Researcher: The target is a DUF4232 domain-containing protein from Embleya, and the site is a surface made mostly of strands and loops. The binder is a nanobody.

Target sequence: MTTPNASARPVGCPESGLRITAEEPDAAMGLRATSLTMVNCGDTTRTVTGYPGIRVLDAEQAALDVEIEPGAASILTMENFQAEPRPVTLRPGERAISAVAWRNTVTDGAGAARNGRYLDVAPLPGQSRQQIAIPGGIDLGNTRRLGMGPWHTAG

Starting nanobody: QVQLQESGGGLVQAGGSLRLSCAASGTITNIIIQGWYRQAPGKERELVAGIFVDGSANYADSVKSRFTISRDNAKNTVYLQMNSLKPEDTAVYYCAATTHTPRLTQYWGQGTQVTVSS

Here is the predicted structure of the unmutated complex.
């Protein structure tokens, strides 16, 4: 056990100090949605503004050709997706929340359905991603689209 | 919360038609999708059709072109018109509604039996 002032970053905390997890998706009539939680597990205050950086990976961990849509307007209407991004300041231990949604719709003539297994998520685009297995997978249908909401404080 | 009441199930010969209805009541202002699932004996419940508030609909491949979902916003009621019914459509049909809270919450009706005889 380290002393209170000796450990800057706990085991399992990324170099960024921001660990991301996802909840098991909710499912409803072809709509899927899950929350992302980002915890400041480091020892310094961090500020983020904007959307997570996301890729969808298949079972072989290869990236799928999926359009990632900030605001998710083509998928659903919910405030936590369509809200304007605002700065989120996280002291150690504090959390930010974002969300991800997709439809598993298959339409004629739009090609084969695609199935993901992991979300590969960074706090912001261009930062290191963290691979998150999604229970039940990511059944995108053949629309090949996934929407996301901006980060906001957990309260 | 949301209460759902199905009607319109029954026994029909193959090739026939039925129209299911699902009336929603309670705190219905947050509904974003309504639709139908079905569960045949020994099988898992599966989506049949859903209709979003924007009017777009989606269908299981097995019912596409035979079933039509529609919504009467004034009555808060969705309908499932089932044409060209086949014995494999035999199942309990459940109405469902999804509300938008921080998470999706899905409400269910009690189910209505549809039996298609050959």
């Amino acid at each position: 056990m380290t002393t209170p002032n000796a450990s800057a970053r706990p085991v399992g905390c990324p170099e960024s100090g921001l660990r991301i997890t996802a909840e098991e998706p909710d499912a409803a009539m072809g709509l899927r949605a899950t929350s992302l939680t980002m915890v400041n597990c480091g020892d310094t205050t961090r500020t983020v503004t904007g959307y997570p950086g996301i890729r969808v990976l298949d079972a072989e961990q290869a990236a799928l050709d999926v359009e990632i849509e900030p605001g998710a307007a083509s998928i659903l209407t919910m405030e936590n997706f369509q809200a304007e991004p605002r700065p989120v300041t996280l002291r150690p231990g504090e959390r930010a929340i974002s969300a991800v949604a997709w439809r598993n719709t298959v339409t004629d003539g739009a090609g084969a359905a695609r199935n993901g297994r992991y979300l590969d998520v960074a706090p912001l685009p261009g930062q290191s991603r963290q691979q998150i297995a999604i229970p039940g997978g990511i059944d995108l249908g053949n629309t090949r689209r996934l929407g996301m909401g901006p980060w906001h404080t957990a309260g | 919360q949301v209460q759902l009441q199905e009607s319109g199930g029954g026994l029909v010969q193959a090739g026939g038609s039925l129209r299911l209805s699902c009336a929603a009541s309670g705190t219905i202002t947050n509904i974003i999708i309504q639709g139908w699932y079905r569960q045949a004996p020994g099988k898992e419940r599966e989506l049949v059709a859903g209709i979003f508030v924007d009017g777009s609909a989606n269908y299981a491949d097995s019912v596409k072109s035979r079933f039509t979902i529609s919504r009467d916003n004034a009555k808060n009621t969705v309908y499932l018109q089932m044409n060209s019914l086949k014995p494999e459509d035999t199942a309990v049909y459940y109405c469902a509604a999804t509300t938008h809270t921080p998470r999706l919450t899905q409400y269910w009706g009690q189910g209505t039996q549809v039996t298609v005889s050959s």

How do they meet?

Modeller: Every structure and outcome here is computed, and none has been confirmed by experiment. Numbering runs sequentially along each chain, not by an antibody scheme. The target's Met29 lies against the binder's Ile33, Tyr37 and Leu47. Binder Asp54 forms a salt bridge with target Arg103, while the binder's own Arg103 pairs with target Asp26. Each trial edits the best design so far, called the parent.

Researcher: In CDR2, Asp54 holds that salt bridge, and in CDR3, Thr101 grazes target Met78. Tell me if D54Y/T101A compromises binding.

Modeller: Yes, predicted binding is compromised, so the parent stays. No reliable pose emerges. Losing the charge pair is a plausible cause, but the two edits aren't separated.

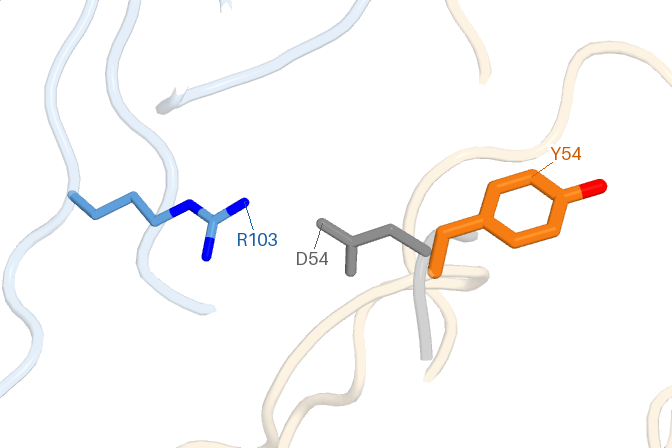
D54Y beside target Arg103, with the old side chain gray, the new one orange and the target blue. Each close-up shows one of several predicted models, with close polar atoms joined by dashes; the text counts only contacts that most of the models share.

Researcher: Asn30 in CDR1 has no consistent contact with the target. Briefly, how does N30A fare against the parent?

Modeller: It fares about equally in the prediction and isn't kept. Alanine finds no steady partner either, which may explain the tolerance, though binder Ile32 gains contact with target Met78.

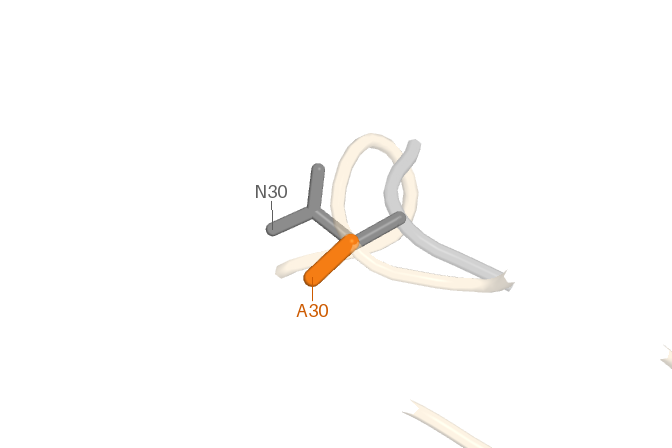
N30A, with no target residue near enough to draw.

Researcher: Binder Asn58 skims target Met29, Gly30 and Thr105, while binder Thr98 rests on target Ala28. What consequence does N58M/T98V have?

Modeller: Predicted binding becomes stronger, and this is the new parent. Met58 in CDR2 meets target Met29, and Val98 in CDR3 covers target Ala28 and Met29. Binder Leu104 adds contacts with target Ala27 and Ala28, and binder Ile32 with target Met78. Replacing polar groups probably suits this nonpolar patch, though neither edit can take the credit alone.

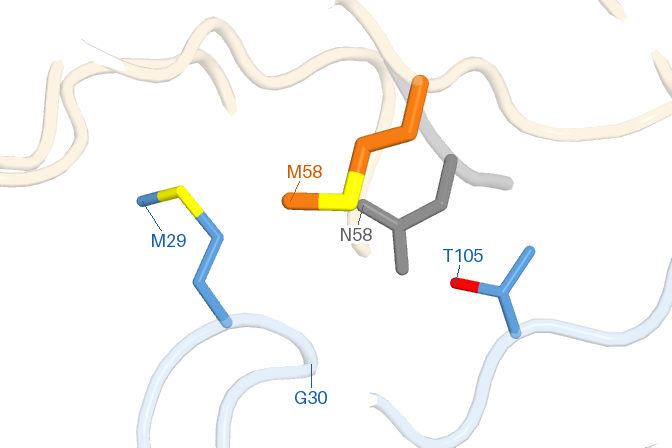
N58M with target Met29, Gly30 and Thr105.

Researcher: Gln34 in CDR1 only brushes target Met29. Does Q34E improve binding?

Modeller: No, it's predicted to be roughly neutral, and the parent stands. Glutamate is just as peripheral and finds no charged partner on the target. Binder Leu104 loses contact with target Ala28.

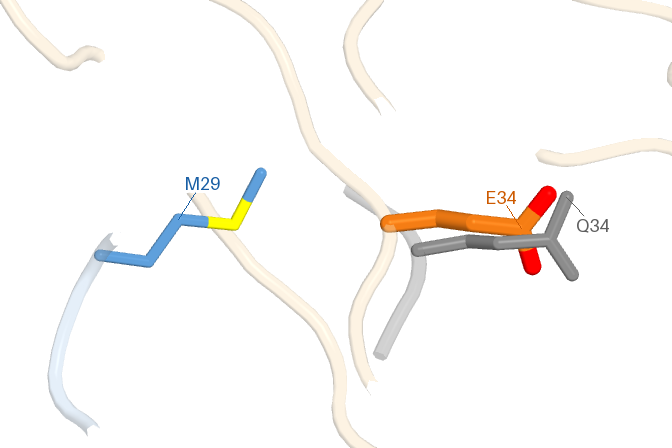
Q34E with target Met29.

Researcher: Phe52 in CDR2 lies against target Arg103. Explain what F52D does.

Modeller: It leaves predicted binding essentially unchanged, so phenylalanine stays. Aspartate forms a salt bridge with that arginine, and binder Tyr37 gains a hydrogen bond to the backbone of target Met29. However, binder Ser56 loses its hydrogen bond to the arginine, and binder Met58 leaves target Met29. The gains and losses may cancel.

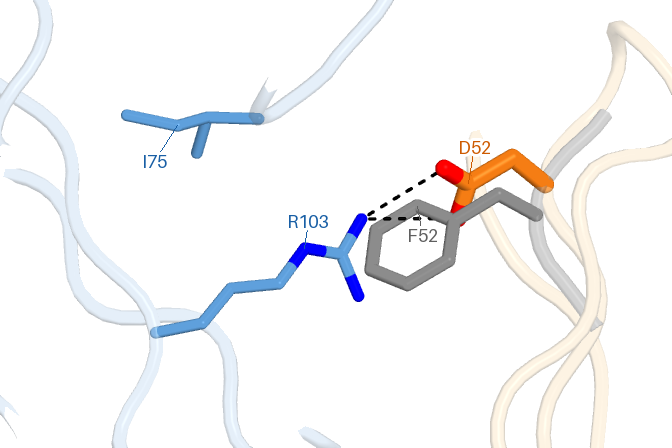
F52D with target Ile75 and Arg103.

Researcher: In CDR3, Pro102 has no steady partner, and Arg103 lies against target Asp26 in a salt bridge. Is binding better after P102R/R103K, or not?

Modeller: Not better; it's predicted to be about the same, and neither edit is kept. The new Arg102 just reaches target Ser35, and Lys103 touches target Asp26 without the salt bridge. That bridge may therefore be dispensable.

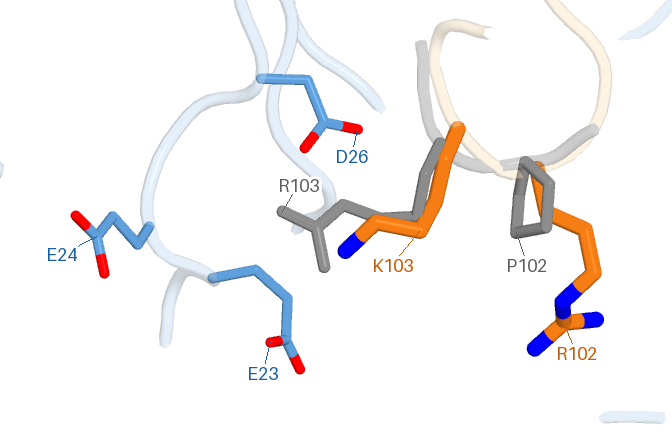
P102R/R103K with target Glu23, Glu24 and Asp26.

Researcher: Gly50 in CDR2 makes marginal contact with target Met29. Tell me if G50E compromises binding.

Modeller: Yes, it does in the prediction, so glycine stays. The pose is too uncertain to assign contacts. I infer that a larger side chain, particularly a charged one, fits poorly beside the target's methionine.

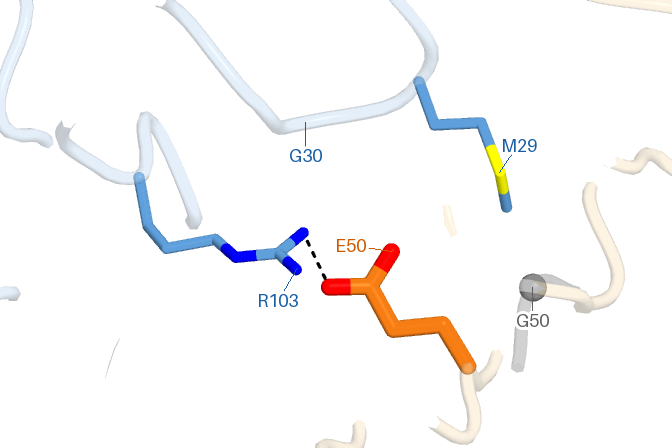
G50E with target Met29, Gly30 and Arg103.

Researcher: Ile32 in CDR1 sits against target Leu31 and Met78. How does I32T compare with the parent?

Modeller: It fares about equally as modelled and isn't adopted. The smaller threonine only skims target Leu31, Leu76, Thr77 and Met78, suggesting that isoleucine's nonpolar contacts contribute little.

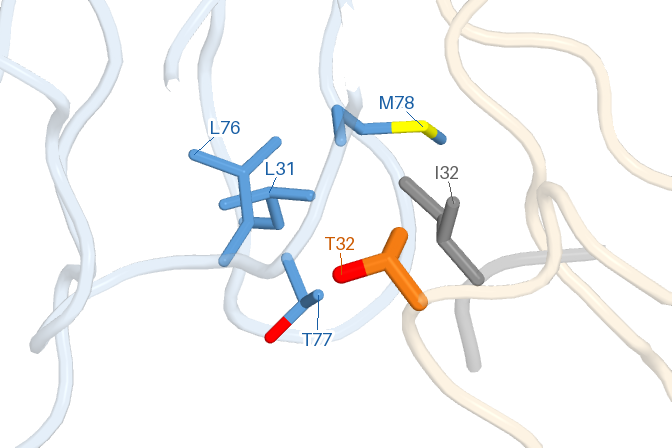
I32T with target Leu31, Leu76, Thr77 and Met78.

Researcher: Back at binder Gly50, on the edge of target Met29, what consequence does G50V have?

Modeller: Predicted binding becomes weaker, and the parent is retained. Valine does contact target Met29, as do binder Ala96 and Gln106. But binder Met58 shifts from that methionine to target Thr105, and binder Leu104 loses target Leu31. Since glutamate and valine both do worse, added bulk here probably disturbs the surrounding fit.

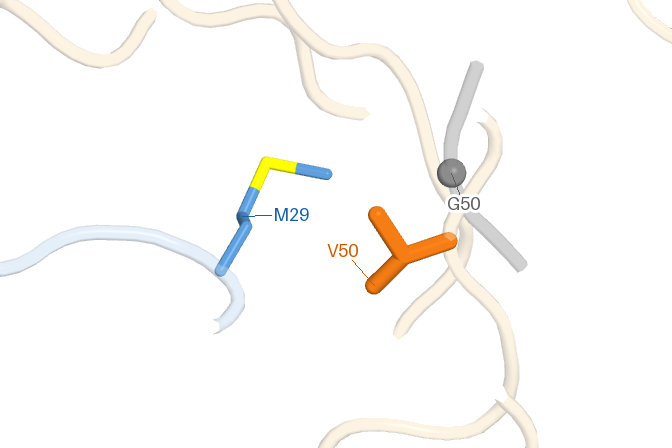
G50V with target Met29.

Researcher: The parent still has Ile32 against target Leu31 and Met78. Does I32N improve binding?

Modeller: Yes, predicted binding improves, and the edit is carried forward. Asn32 hydrogen-bonds to the backbone of target Thr77. Binder Phe52 gains target Gly30 and Thr105, and binder Met58 also reaches that threonine, while binder Ser56 loses its bond to target Arg103. The amide seems to satisfy a loop backbone group that isoleucine cannot bond with and the shorter threonine did not engage.

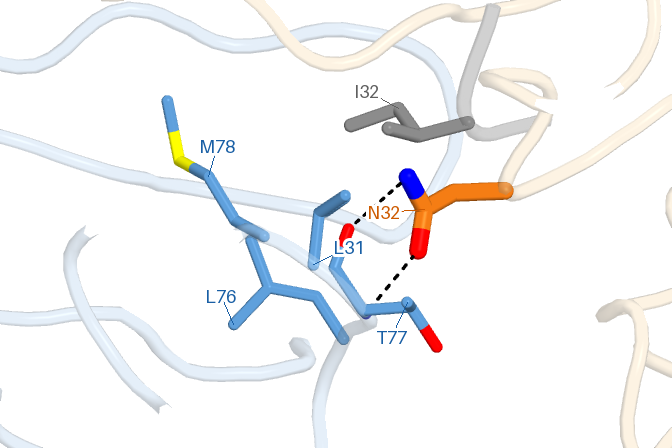
I32N with target Leu31, Leu76, Thr77 and Met78.

Researcher: Gly35 in CDR1 grazes target Met29, and binder Phe52 now contacts target Gly30, Arg103 and Thr105. Explain what G35Y/F52Y does.

Modeller: It severely impairs predicted binding, and both edits are dropped. There is no trustworthy pose to interpret. A ring in place of glycine could crowd target Met29, but the added hydroxyl at binder position 52 could also be responsible.

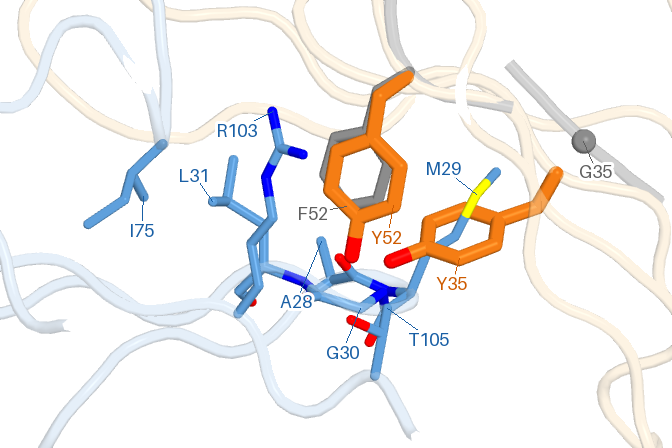
G35Y/F52Y laid onto the parent's pose, with target residues including Met29, Gly30, Arg103 and Thr105.

Researcher: His100 in CDR3 touches target Thr77 and Met78 and hydrogen-bonds to that threonine's backbone. Is binding better after H100Y, or not?

Modeller: Far better, by the prediction, and this becomes the parent. Tyr100 gives up the hydrogen bond and settles against target Ala33, Leu76, Met78 and Phe81. Binder Asn32 gains target Leu31, and binder Pro102 gains target Met78. The larger aromatic ring probably covers this hydrophobic cluster better than the more polar histidine does.

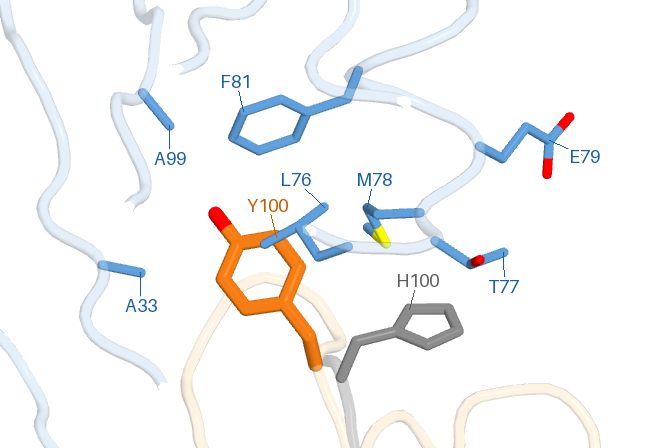
H100Y with target residues including Ala33, Leu76, Thr77, Met78 and Phe81.

Researcher: Ile33 in CDR1 leans on target Met29. Tell me if I33A compromises binding.

Modeller: No, predicted binding is intact, though without a gain the parent stays. Alanine contacts target Leu31 instead, while binder Asn32 loses it. Binder Tyr37 and Ser56 gain hydrogen bonds to the target's Met29 backbone and Arg103, respectively, and binder Gln106 replaces Leu104 against target Ala28. These adjustments may offset the lost bulk.

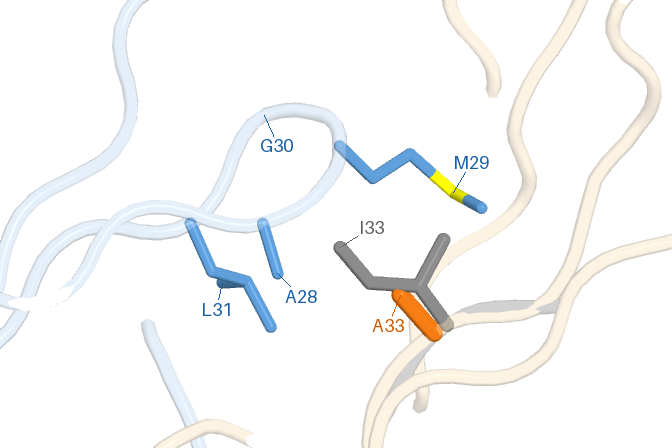
I33A with target Ala28, Met29, Gly30 and Leu31.

Researcher: Binder Asn32 touches target Leu31 and Leu76 and bonds to the backbone of target Thr77. Briefly, how does N32F fare against the parent?

Modeller: It's predicted to fare worse, so asparagine remains. Phenylalanine lies along target Leu76, Thr77 and Met78, but its ring cannot make that bond. Binder Pro102 loses target Met78, while new hydrogen bonds join binder Tyr100 to target Asn80 and binder Gln106 to the backbone of target Met29. A well-placed polar group appears to matter more here than nonpolar area.

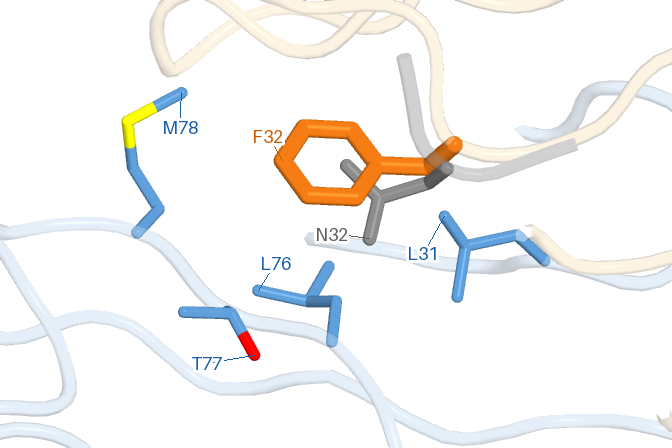
N32F with target Leu31, Leu76, Thr77 and Met78.

Researcher: With binder Ile33 still against target Met29, what consequence does I33S have?

Modeller: Essentially none for predicted binding, and it isn't kept. Serine only brushes target Met29 and Leu31. Binder Asn32 trades target Leu31 for contact with Thr77, and binder Val98 picks up that leucine. Binder Tyr37 and Phe52 lose target Met29 and Gly30, respectively. With alanine also tolerated, isoleucine's bulk seems unnecessary.

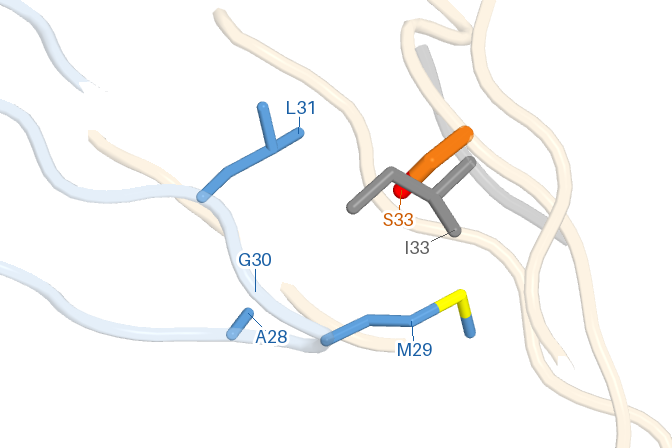
I33S with target Ala28, Met29, Gly30 and Leu31.

Researcher: Val98 in CDR3 covers target Ala28 and Met29. Does V98A improve binding?

Modeller: No, the computed effect is roughly neutral, and valine stays. Alanine scarcely reaches either residue, and binder Gln106 takes over from Leu104 at target Ala28. Valine's contacts look dispensable in this parent, although that doesn't establish which half of N58M/T98V helped earlier.

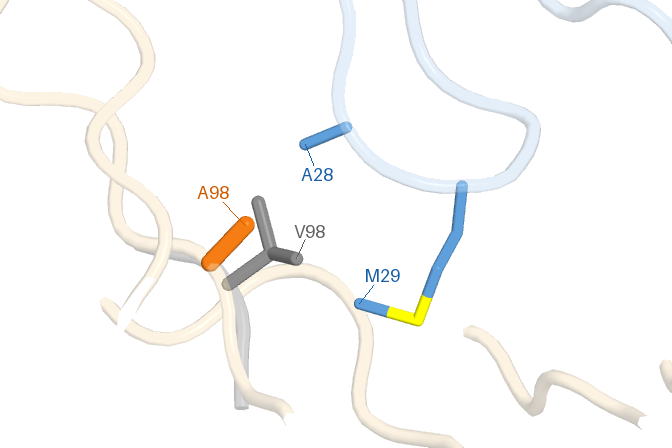
V98A with target Ala28 and Met29.

Researcher: Binder Phe52 now rests against target Gly30, Leu31, Arg103 and Thr105. Explain what F52E does.

Modeller: It greatly impairs predicted binding and is rejected. Glutamate lies against target Arg103 and forms a salt bridge, but the ring's other contacts vanish. Binder Asp54 loses its own bridge, and binder Asn32 loses target Leu31 and Leu76. Aspartate was tolerated here in an earlier parent, so charge alone is an unlikely explanation. The longer glutamate may compete with Asp54, or the ring may matter more in this parent.

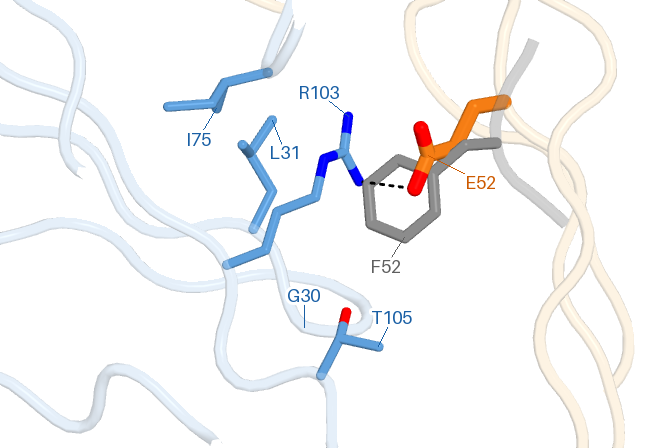
F52E with target Gly30, Leu31, Ile75, Arg103 and Thr105.

Researcher: Which design is best overall?

Modeller: The one carrying I32N/N58M/T98V/H100Y. Its predicted binding is far better than the starting design's, and its interface is modelled with confidence.

Final nanobody: QVQLQESGGGLVQAGGSLRLSCAASGTITNINIQGWYRQAPGKERELVAGIFVDGSAMYADSVKSRFTISRDNAKNTVYLQMNSLKPEDTAVYYCAAVTYTPRLTQYWGQGTQVTVSS

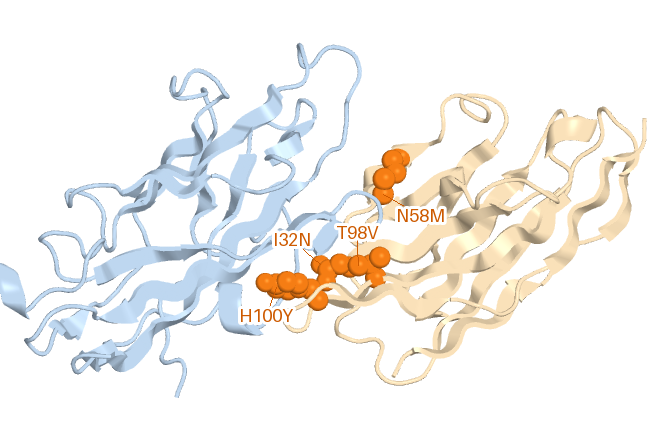
The final complex, with the target pale blue, the binder pale orange and the side chains that differ from the start as orange spheres.

Researcher: What does this target want from a binder?

Modeller: The predictions most clearly favor tyrosine at binder position 100, against the target's hydrophobic Ala33, Leu76, Met78 and Phe81. They also favor asparagine at binder position 32, bonding to the backbone of target Thr77. Nonpolar Met58 and Val98 in the binder are favored as a pair around the target's Met29 loop, although position 98 accepts alanine and position 33 accepts alanine or serine.

The favored design keeps binder Phe52 and Asp54 at target Arg103, supplying a ring and a negative charge. Binder Tyr37 and Leu47 flank target Met29, and binder Leu104 lies across the target's strands with a backbone hydrogen bond to Asp26, though no edit tests those three.

The predictions argue against replacing binder Gly50 with something larger, and against phenylalanine at 32 or glutamate at 52. They also disfavor D54Y/T101A and G35Y/F52Y, where the individual contributions remain unresolved. A new contact or salt bridge is best weighed against the contacts it displaces.